User: The target is UPF0301 protein Enr17x_02760, from Planctomycetota.

Target sequence: MLKSLKGHFLVASRKLNDLNFYRSVVLIVDHNEQGATGLVVNRPSSFSVTNALSKYFDLPKLEDMVFMGGPVEPNGMFALHNAGDLEKAQEPIVPGLFMGSSPEVFEQVIWRISEGDPHLDFRIFFGCAGWAPMQMESEINRMDWLYTRARVEDIFEIDAYDIWDVLLKRAMEERRFLPQEETAHPEWN

Starting minibinder sequence: MTFQERIDAIKSADNLMAPLREYLDEYNAVEASGEGNEGKKRMLKIKIAFTAVRVVQQMEAEQ

Co-folded model of the target and the binder:
């Protein structure tokens, strides 16, 4: 593998019709010779969960802080947050963005939220996306995905229902500076 | 205990409805007080949200 895409989004092309990834945006949190792991950042869980439990509970309006991160390990929970002082031994995914390193860090993030820290951003994911060795590269080469560098504000400040359109446009514009073969695919217009 | 181990312990709980109801009762009490304790409300919403996801997952696994 010549280049890691850790800290990039994969942005589903218009032709990608896999129900797990249709119009998805995936943050790549790890990418090496063993494969890749990502979190789908634009599938909030609040409406589906509220509906499923409506006959048992009258749930309050839940912020979009809990997301379905992908089909792998659907019961596994992953956290993204911006409290870099809690993650001093860890490299950020991108500047200002960290994967929660321990249950203790998760509890500290929750504590800061309860104290009203106005600068804390936090997002929970159930499940993740995974790629076998060379699989992600192959899918990119056949134009299932575009990609673009991630920014912390993309995750916390762009509405989940808008982020695919926003990042697709960004990734398509960035491709205008790539070799001609990669821009000839009609679905990427 | 690792972050994943803590989550696994929550996932293995036999009755997730009870902790969800407790968080919801606490949230409703804070709302009813009329005090603007926005941090506590946000924390309780997060606990409600992730526990609710776990309840739904448990219900689906039992089908």
């Amino acid at each position: 593998m010549l280049k890691s895409l850790k800290g990039h989004f994969l942005v589903a092309s218009r032709k990608l019709n896999d129900l797990n990834f249709y119009r998805s945006v995936v943050l790549i949190v790890d990418h090496n010779e063993q494969g890749a792991t990502g979190l789908v950042v634009n599938r909030p869980s609040s409406f589906s969960v509220t509906n499923a439990l409506s006959k048992y509970f009258d749930l309050p309006k839940l912020e979009d802080m809990v997301f379905m991160g992908g089909p792998v390990e659907p019961n596994g929970m992953f956290a993204l947050h911006n409290a870099g002082d809690l993650e001093k031994a860890q490299e950020p995914i991108v500047p200002g963005l960290f994967m929660g390193s321990s249950p203790e860090v998760f509890e500290q993030v929750i504590w800061r939220i309860s104290e009203g820290d106005p600068h804390l951003d936090f997002r929970i994911f159930f499940g993740c996306a995974g790629w076998a060795p060379m699989q992600m590269e192959s899918e990119i080469n056949r134009m299932d995905w575009l990609y673009t560098r991630a920014r912390v504000e993309d995750i916390f400040e762009i509405d989940a229902y808008d982020i695919w359109d926003v990042l697709l446009k960004r990734a398509m514009e960035e491709r205008r500076f790539l070799p001609q073969e990669e821009t000839a695919h009609p679905e990427w217009n | 205990m690792t972050f994943q181990e803590r989550i696994d312990a929550i996932k293995s709980a036999d009755n997730l409805m009870a902790p969800l109801r407790e968080y919801l009762d606490e949230y409703n009490a804070v709302e009813a007080s009329g005090e603007g304790n926005e941090g506590k409300k946000r924390m309780l919403k997060i606990k409600i949200a992730f526990t609710a996801v776990r309840v739904v997952q448990q219900m689906e696994a039992e089908q």

Every structure here is predicted, and every binding outcome is inferred from those models rather than measured.

With the starting binder as the reference, is the isoleucine 48 to lysine mutant predicted to be a stronger binder?

Advisor: No, it's predicted to be a far weaker binder. Ile48, on the binder's third helix, rests against target Pro60 and Leu62, whereas the lysine mutant has no reliable bound arrangement. A charged group is probably costly to bury against these nonpolar side chains. The reference stays.

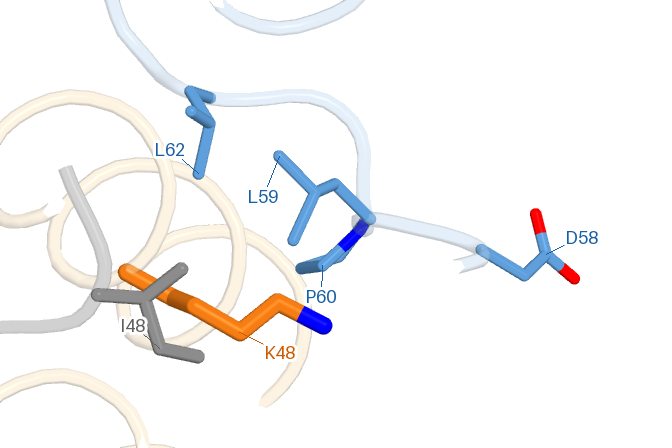
Isoleucine 48 to lysine, with the old side chain gray, the new one orange, and target Asp58, Leu59, Pro60 and Leu62 blue. These views use one predicted model apiece and draw its polar contacts as dashes; only those that persist from model to model count as bonds in the text.

User: Would lysine 11 to alanine be considered an affinity-maturing edit in the models?

Advisor: No, predicted affinity stays flat. Neither side chain makes a consistent contact with the target from this binder loop. Binder Val53 picks up target Val49, without evident benefit, and the edit is not kept.

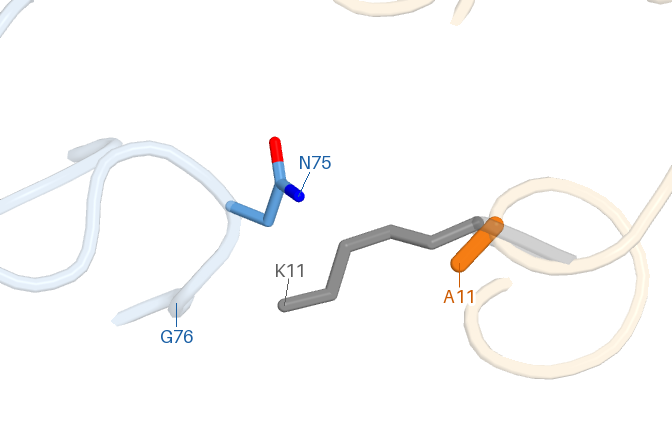
Lysine 11 to alanine, with target Asn75 and Gly76.

User: What consequence does alanine 52 to isoleucine have for modelled binding?

Advisor: Modelled binding becomes much weaker. Ala52, on the binder's third helix, only grazes target Val49, Leu53 and Leu59. That might suggest room to grow, but the isoleucine mutant cannot be placed on the target with confidence. The space may be too tight for a branched side chain, and alanine stays.

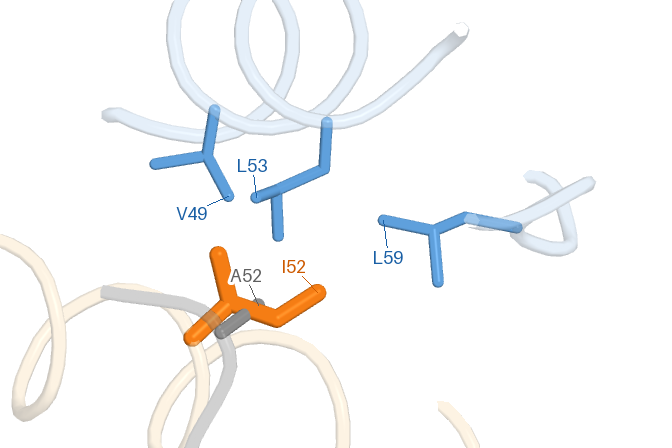
Alanine 52 to isoleucine, with target Val49, Leu53 and Leu59.

User: How would alanine 52 to tryptophan change the interaction with the target?

Advisor: It is expected to weaken it greatly. Alanine's light contacts again give way to an uncertain placement, so the reference stands. Since both a branched and an aromatic replacement fare badly, size is the likely problem: a small residue probably lets the helix lie close to the target.

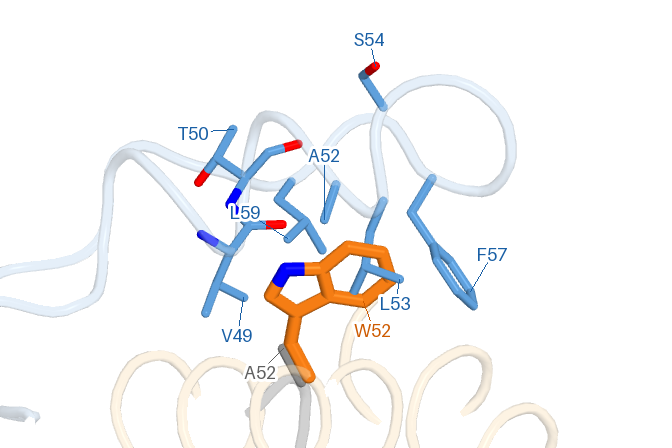
Alanine 52 to tryptophan, with target residues including Val49, Leu53, Phe57 and Leu59.

User: How does phenylalanine 3 to tryptophan look for binding?

Advisor: Unremarkable, with predicted binding about unchanged. Phe3, on the binder's first helix, lies against target Phe106. Tryptophan keeps that contact, and its backbone forms a hydrogen bond to target Glu107. The larger ring itself finds no new partner, which may be why it adds nothing. Phenylalanine stays.

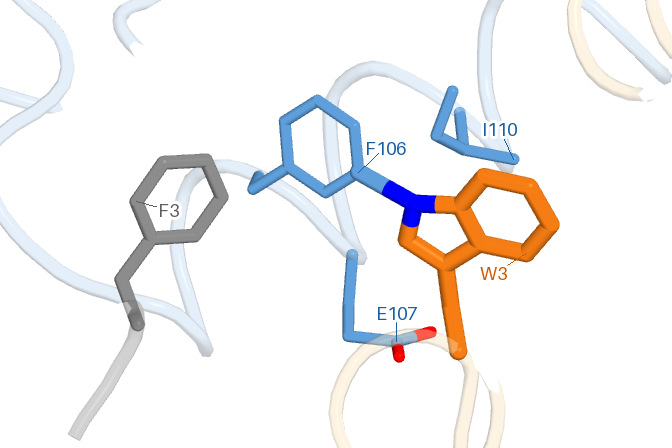
Phenylalanine 3 to tryptophan, with target Phe106, Glu107 and Ile110.

User: Quick sanity check on asparagine 37 to histidine: gain, loss, or wash?

Advisor: A predicted wash. This binder loop position has no lasting contact with the target before or after the edit, so it seems to have little influence on the interface. The reference is unchanged.

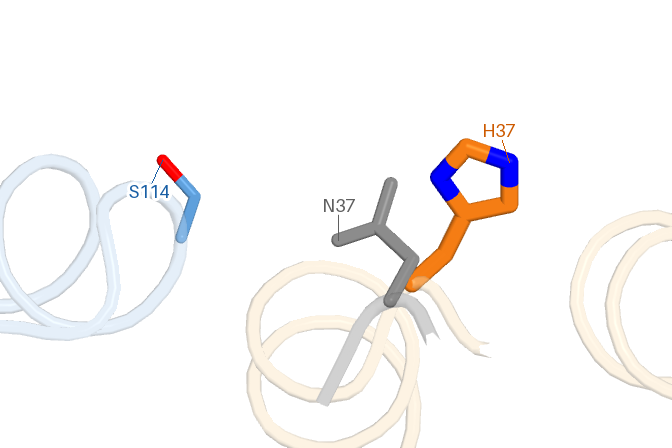
Asparagine 37 to histidine, with target Ser114.

User: Is the isoleucine 46 to aspartate mutant expected to bind more strongly?

Advisor: No, it's expected to bind far more weakly. Ile46, on the binder's third helix, sits against target Met65 and Ile113, and with aspartate no convincing complex emerges. The edit removes hydrophobic surface and probably puts a carboxylate where it would lose its water without gaining a partner. It is dropped.

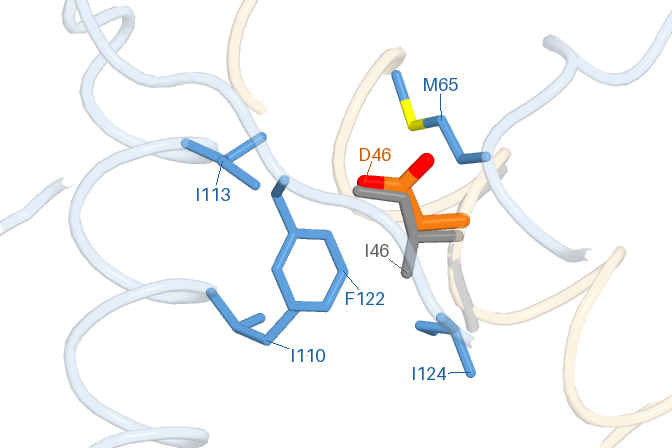
Isoleucine 46 to aspartate, with target Met65, Ile110, Ile113, Phe122 and Ile124.

User: Would glutamine 4 to leucine count as affinity-maturing in the models?

Advisor: Yes, it matures predicted affinity by a large margin. Gln4, on the binder's first helix, has no stable target contact, while leucine reaches target Met77, Pro103 and Phe106. A nonpolar side chain likely suits this hydrophobic patch better than a polar amide does. Elsewhere, binder Thr2 gains target Glu107, and binder Val53 loses target Met68. This mutant becomes the reference.

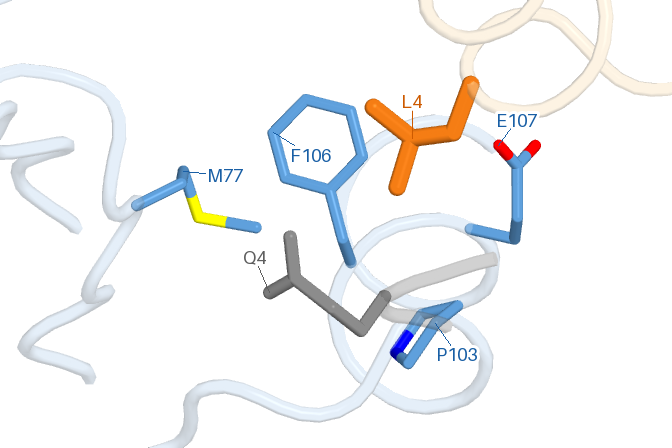
Glutamine 4 to leucine, with target Met77, Pro103, Phe106 and Glu107.

User: What consequence does valine 56 to isoleucine have for binding to the target?

Advisor: Computed binding becomes weaker. In the reference, Val56 on the binder's third helix touches target Leu53. Isoleucine also reaches target Val49 and Ala52, but neighbouring binder Val55 loses target Leu53. The extra bulk may nudge the helix, though the contacts don't clearly explain the loss. Valine stays.

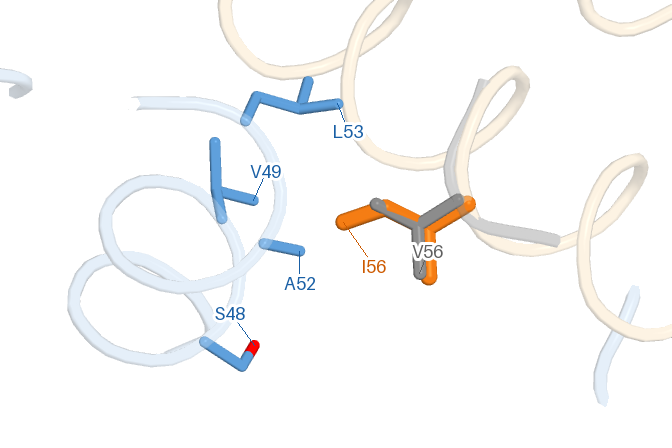
Valine 56 to isoleucine, with target Ser48, Val49, Ala52 and Leu53.

User: How would leucine 4 to phenylalanine change the interaction?

Advisor: It is predicted to strengthen it. Phenylalanine keeps leucine's contacts with target Met77 and Phe106, and exchanges target Pro103 for Ile110 and Phe122. The broad ring probably fills this partly aromatic patch more fully. Binder Thr2 gains target Glu104, and binder Arg42 forms a hydrogen bond to the backbone of target Leu120. Although binder Phe3 loses target Phe106, and binder Ile46 loses target Met65 and Ile113, this mutant is the new reference.

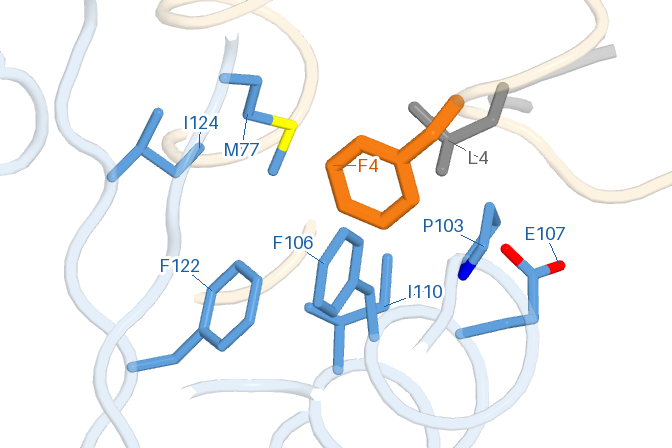
Leucine 4 to phenylalanine, with target residues including Met77, Phe106, Ile110 and Phe122.

User: How does phenylalanine 50 to aspartate look for binding?

Advisor: Poor; predicted binding deteriorates sharply. Phe50, on the binder's third helix, nestles against target Met77, Ile124 and Phe126, while the aspartate mutant finds no dependable position on the target. A short, charged side chain presumably cannot replace a ring on this greasy surface. The reference holds.

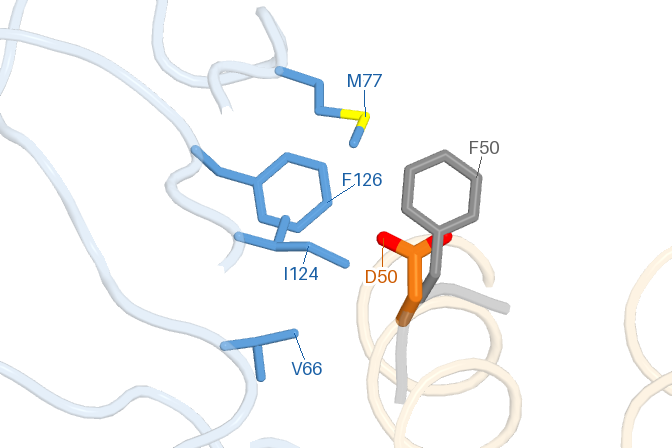
Phenylalanine 50 to aspartate, with target Val66, Met77, Ile124 and Phe126.

User: Quick check on lysine 47 to leucine: gain, loss, or wash?

Advisor: A large predicted loss. Lys47, on the binder's third helix, leans on target Ile110, but leucine makes no regular target contact. Binder Thr2 also loses target Pro103, Glu104 and Glu107, while binder Phe4, Ile7 and Leu24 gain target Glu107, Met77 and Leu59, respectively. Lysine's longer reach may matter, and the scattered changes suggest that the binder's first helix shifts. Lysine stays.

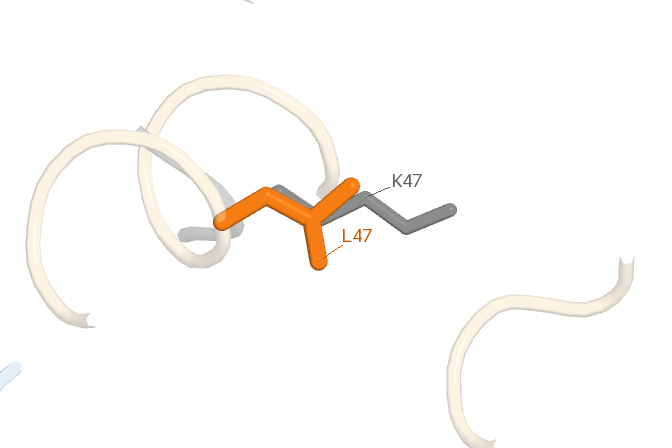
Lysine 47 to leucine, with no target residue near enough to be drawn.

User: Is the phenylalanine 50 to threonine mutant a stronger binder in the models?

Advisor: No, it's modelled as a weaker binder. Threonine keeps target Phe126 but gives up Met77 and Ile124, probably because it is too small to span that surface. Binder Phe4 loses target Phe122, binder Lys45 loses target Met65, and binder Arg42 loses its hydrogen bond to target Leu120. New contacts from binder Asp8 and Ile46 apparently don't compensate, so the edit is set aside.

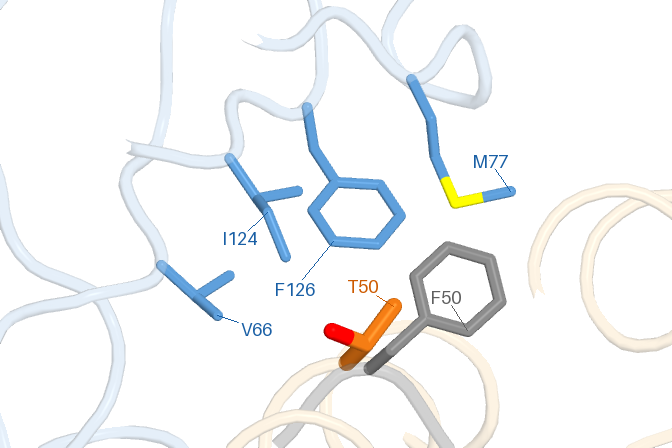
Phenylalanine 50 to threonine, with target Val66, Met77, Ile124 and Phe126.

User: Would valine 55 to alanine be expected to mature affinity?

Advisor: No, computed affinity stays flat. Val55, on the binder's third helix, touches target Leu53, and alanine lets that contact go. It appears dispensable, perhaps because binder Val56 also covers that leucine. The reference keeps valine.

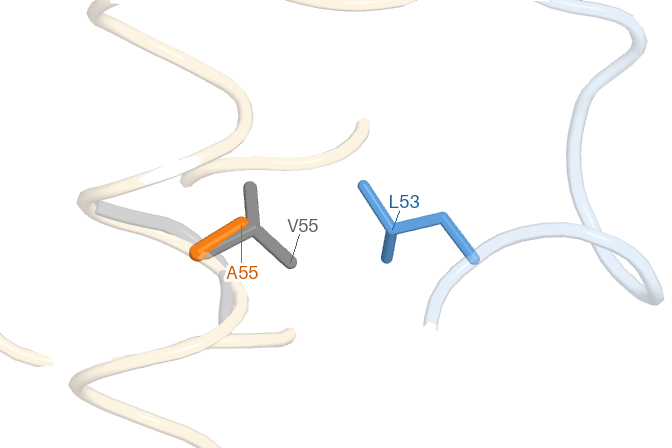
Valine 55 to alanine, with target Leu53.

User: What consequence does phenylalanine 50 to tyrosine have for binding?

Advisor: Essentially none; predicted binding is unchanged. Tyrosine meets target Met77, Ile124 and Phe126 just as phenylalanine does. Alongside the aspartate and threonine mutants, this suggests that the large ring is what counts and that an added hydroxyl is merely tolerated. Phenylalanine is retained.

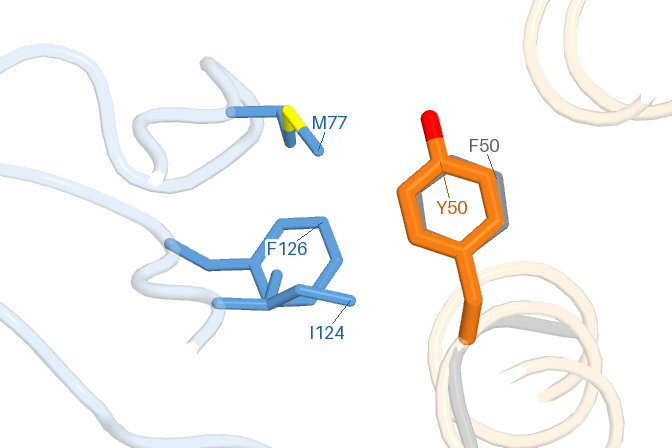
Phenylalanine 50 to tyrosine, with target Met77, Ile124 and Phe126.

User: How would lysine 45 to isoleucine change the interaction with the target?

Advisor: By prediction, it likely wouldn't change its strength. Lys45, on the binder's third helix, lies along target Pro60 and Met65 and hydrogen-bonds to the backbone of target Lys61. Isoleucine forfeits that bond and touches target Pro60 and Leu62. Binder Ile48 loses target Pro60, binder Leu24 gains target Leu59 and Pro60, and binder Arg42 gains a hydrogen bond to the backbone of target Asp117. These exchanges seem to cancel, and the reference stays.

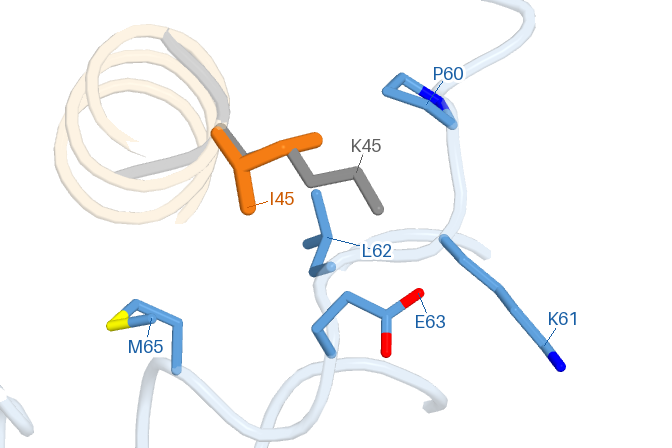
Lysine 45 to isoleucine, with target Pro60, Lys61, Leu62, Glu63 and Met65.

User: How does isoleucine 46 to leucine look for binding?

Advisor: Unremarkable, with modelled binding about the same. In the reference, binder Ile46 touches target Ile110 and Phe122; leucine keeps both and adds target Met65. Binder Asp8, Leu24 and Arg42 gain contacts, while binder Thr2 and Phe4 lose some. Given the aspartate result, hydrophobic character probably matters more here than exact branching. The edit is not carried forward.

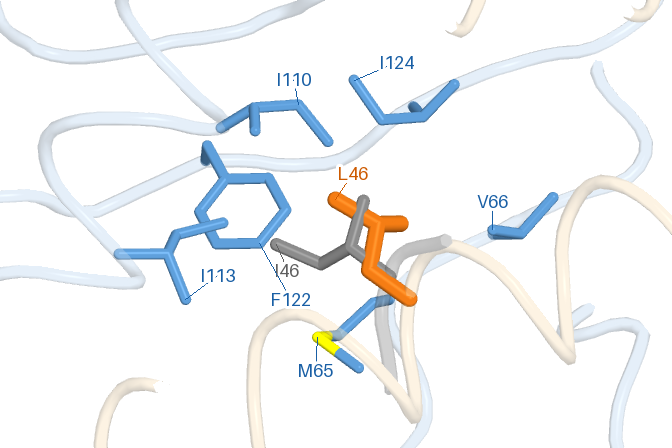
Isoleucine 46 to leucine, with target residues including Met65, Ile110, Ile113 and Phe122.

User: Which design comes out best overall?

Advisor: The one carrying glutamine 4 to phenylalanine, reached by way of leucine. With that single difference, it is predicted to bind far better than the starting design, and its interface is modelled with confidence.

Final sequence: MTFFERIDAIKSADNLMAPLREYLDEYNAVEASGEGNEGKKRMLKIKIAFTAVRVVQQMEAEQ

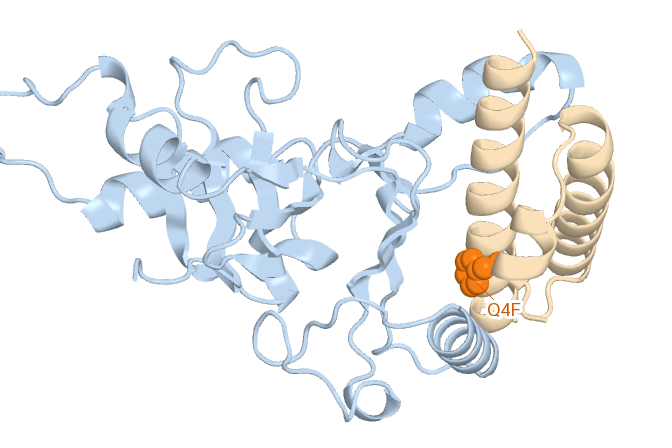
The final complex, with the target pale blue, the binder pale orange, and the side chain from glutamine 4 to phenylalanine as orange spheres.

User: What does this target want from a binder?

Advisor: The predictions favor a mostly hydrophobic face on the binder's third helix, backed by an anchor on the first. Binder position 4 prefers a large nonpolar side chain, with phenylalanine the best tried, against target Met77, Phe106, Ile110 and Phe122. Binder position 50 favors phenylalanine or tyrosine against target Met77, Ile124 and Phe126. Isoleucine or leucine suits binder position 46, and isoleucine suits 48, beside target Pro60 and Leu62. The binder's second helix also covers target Tyr56, Phe57 and Pro60, though no edit probes it.

The predictions argue against aspartate at binder positions 46 and 50, lysine at 48, and a small residue at 50. They don't reward added hydrophobic bulk everywhere, either: the binder fares better with alanine at 52, valine rather than isoleucine at 56, and lysine rather than leucine at 47.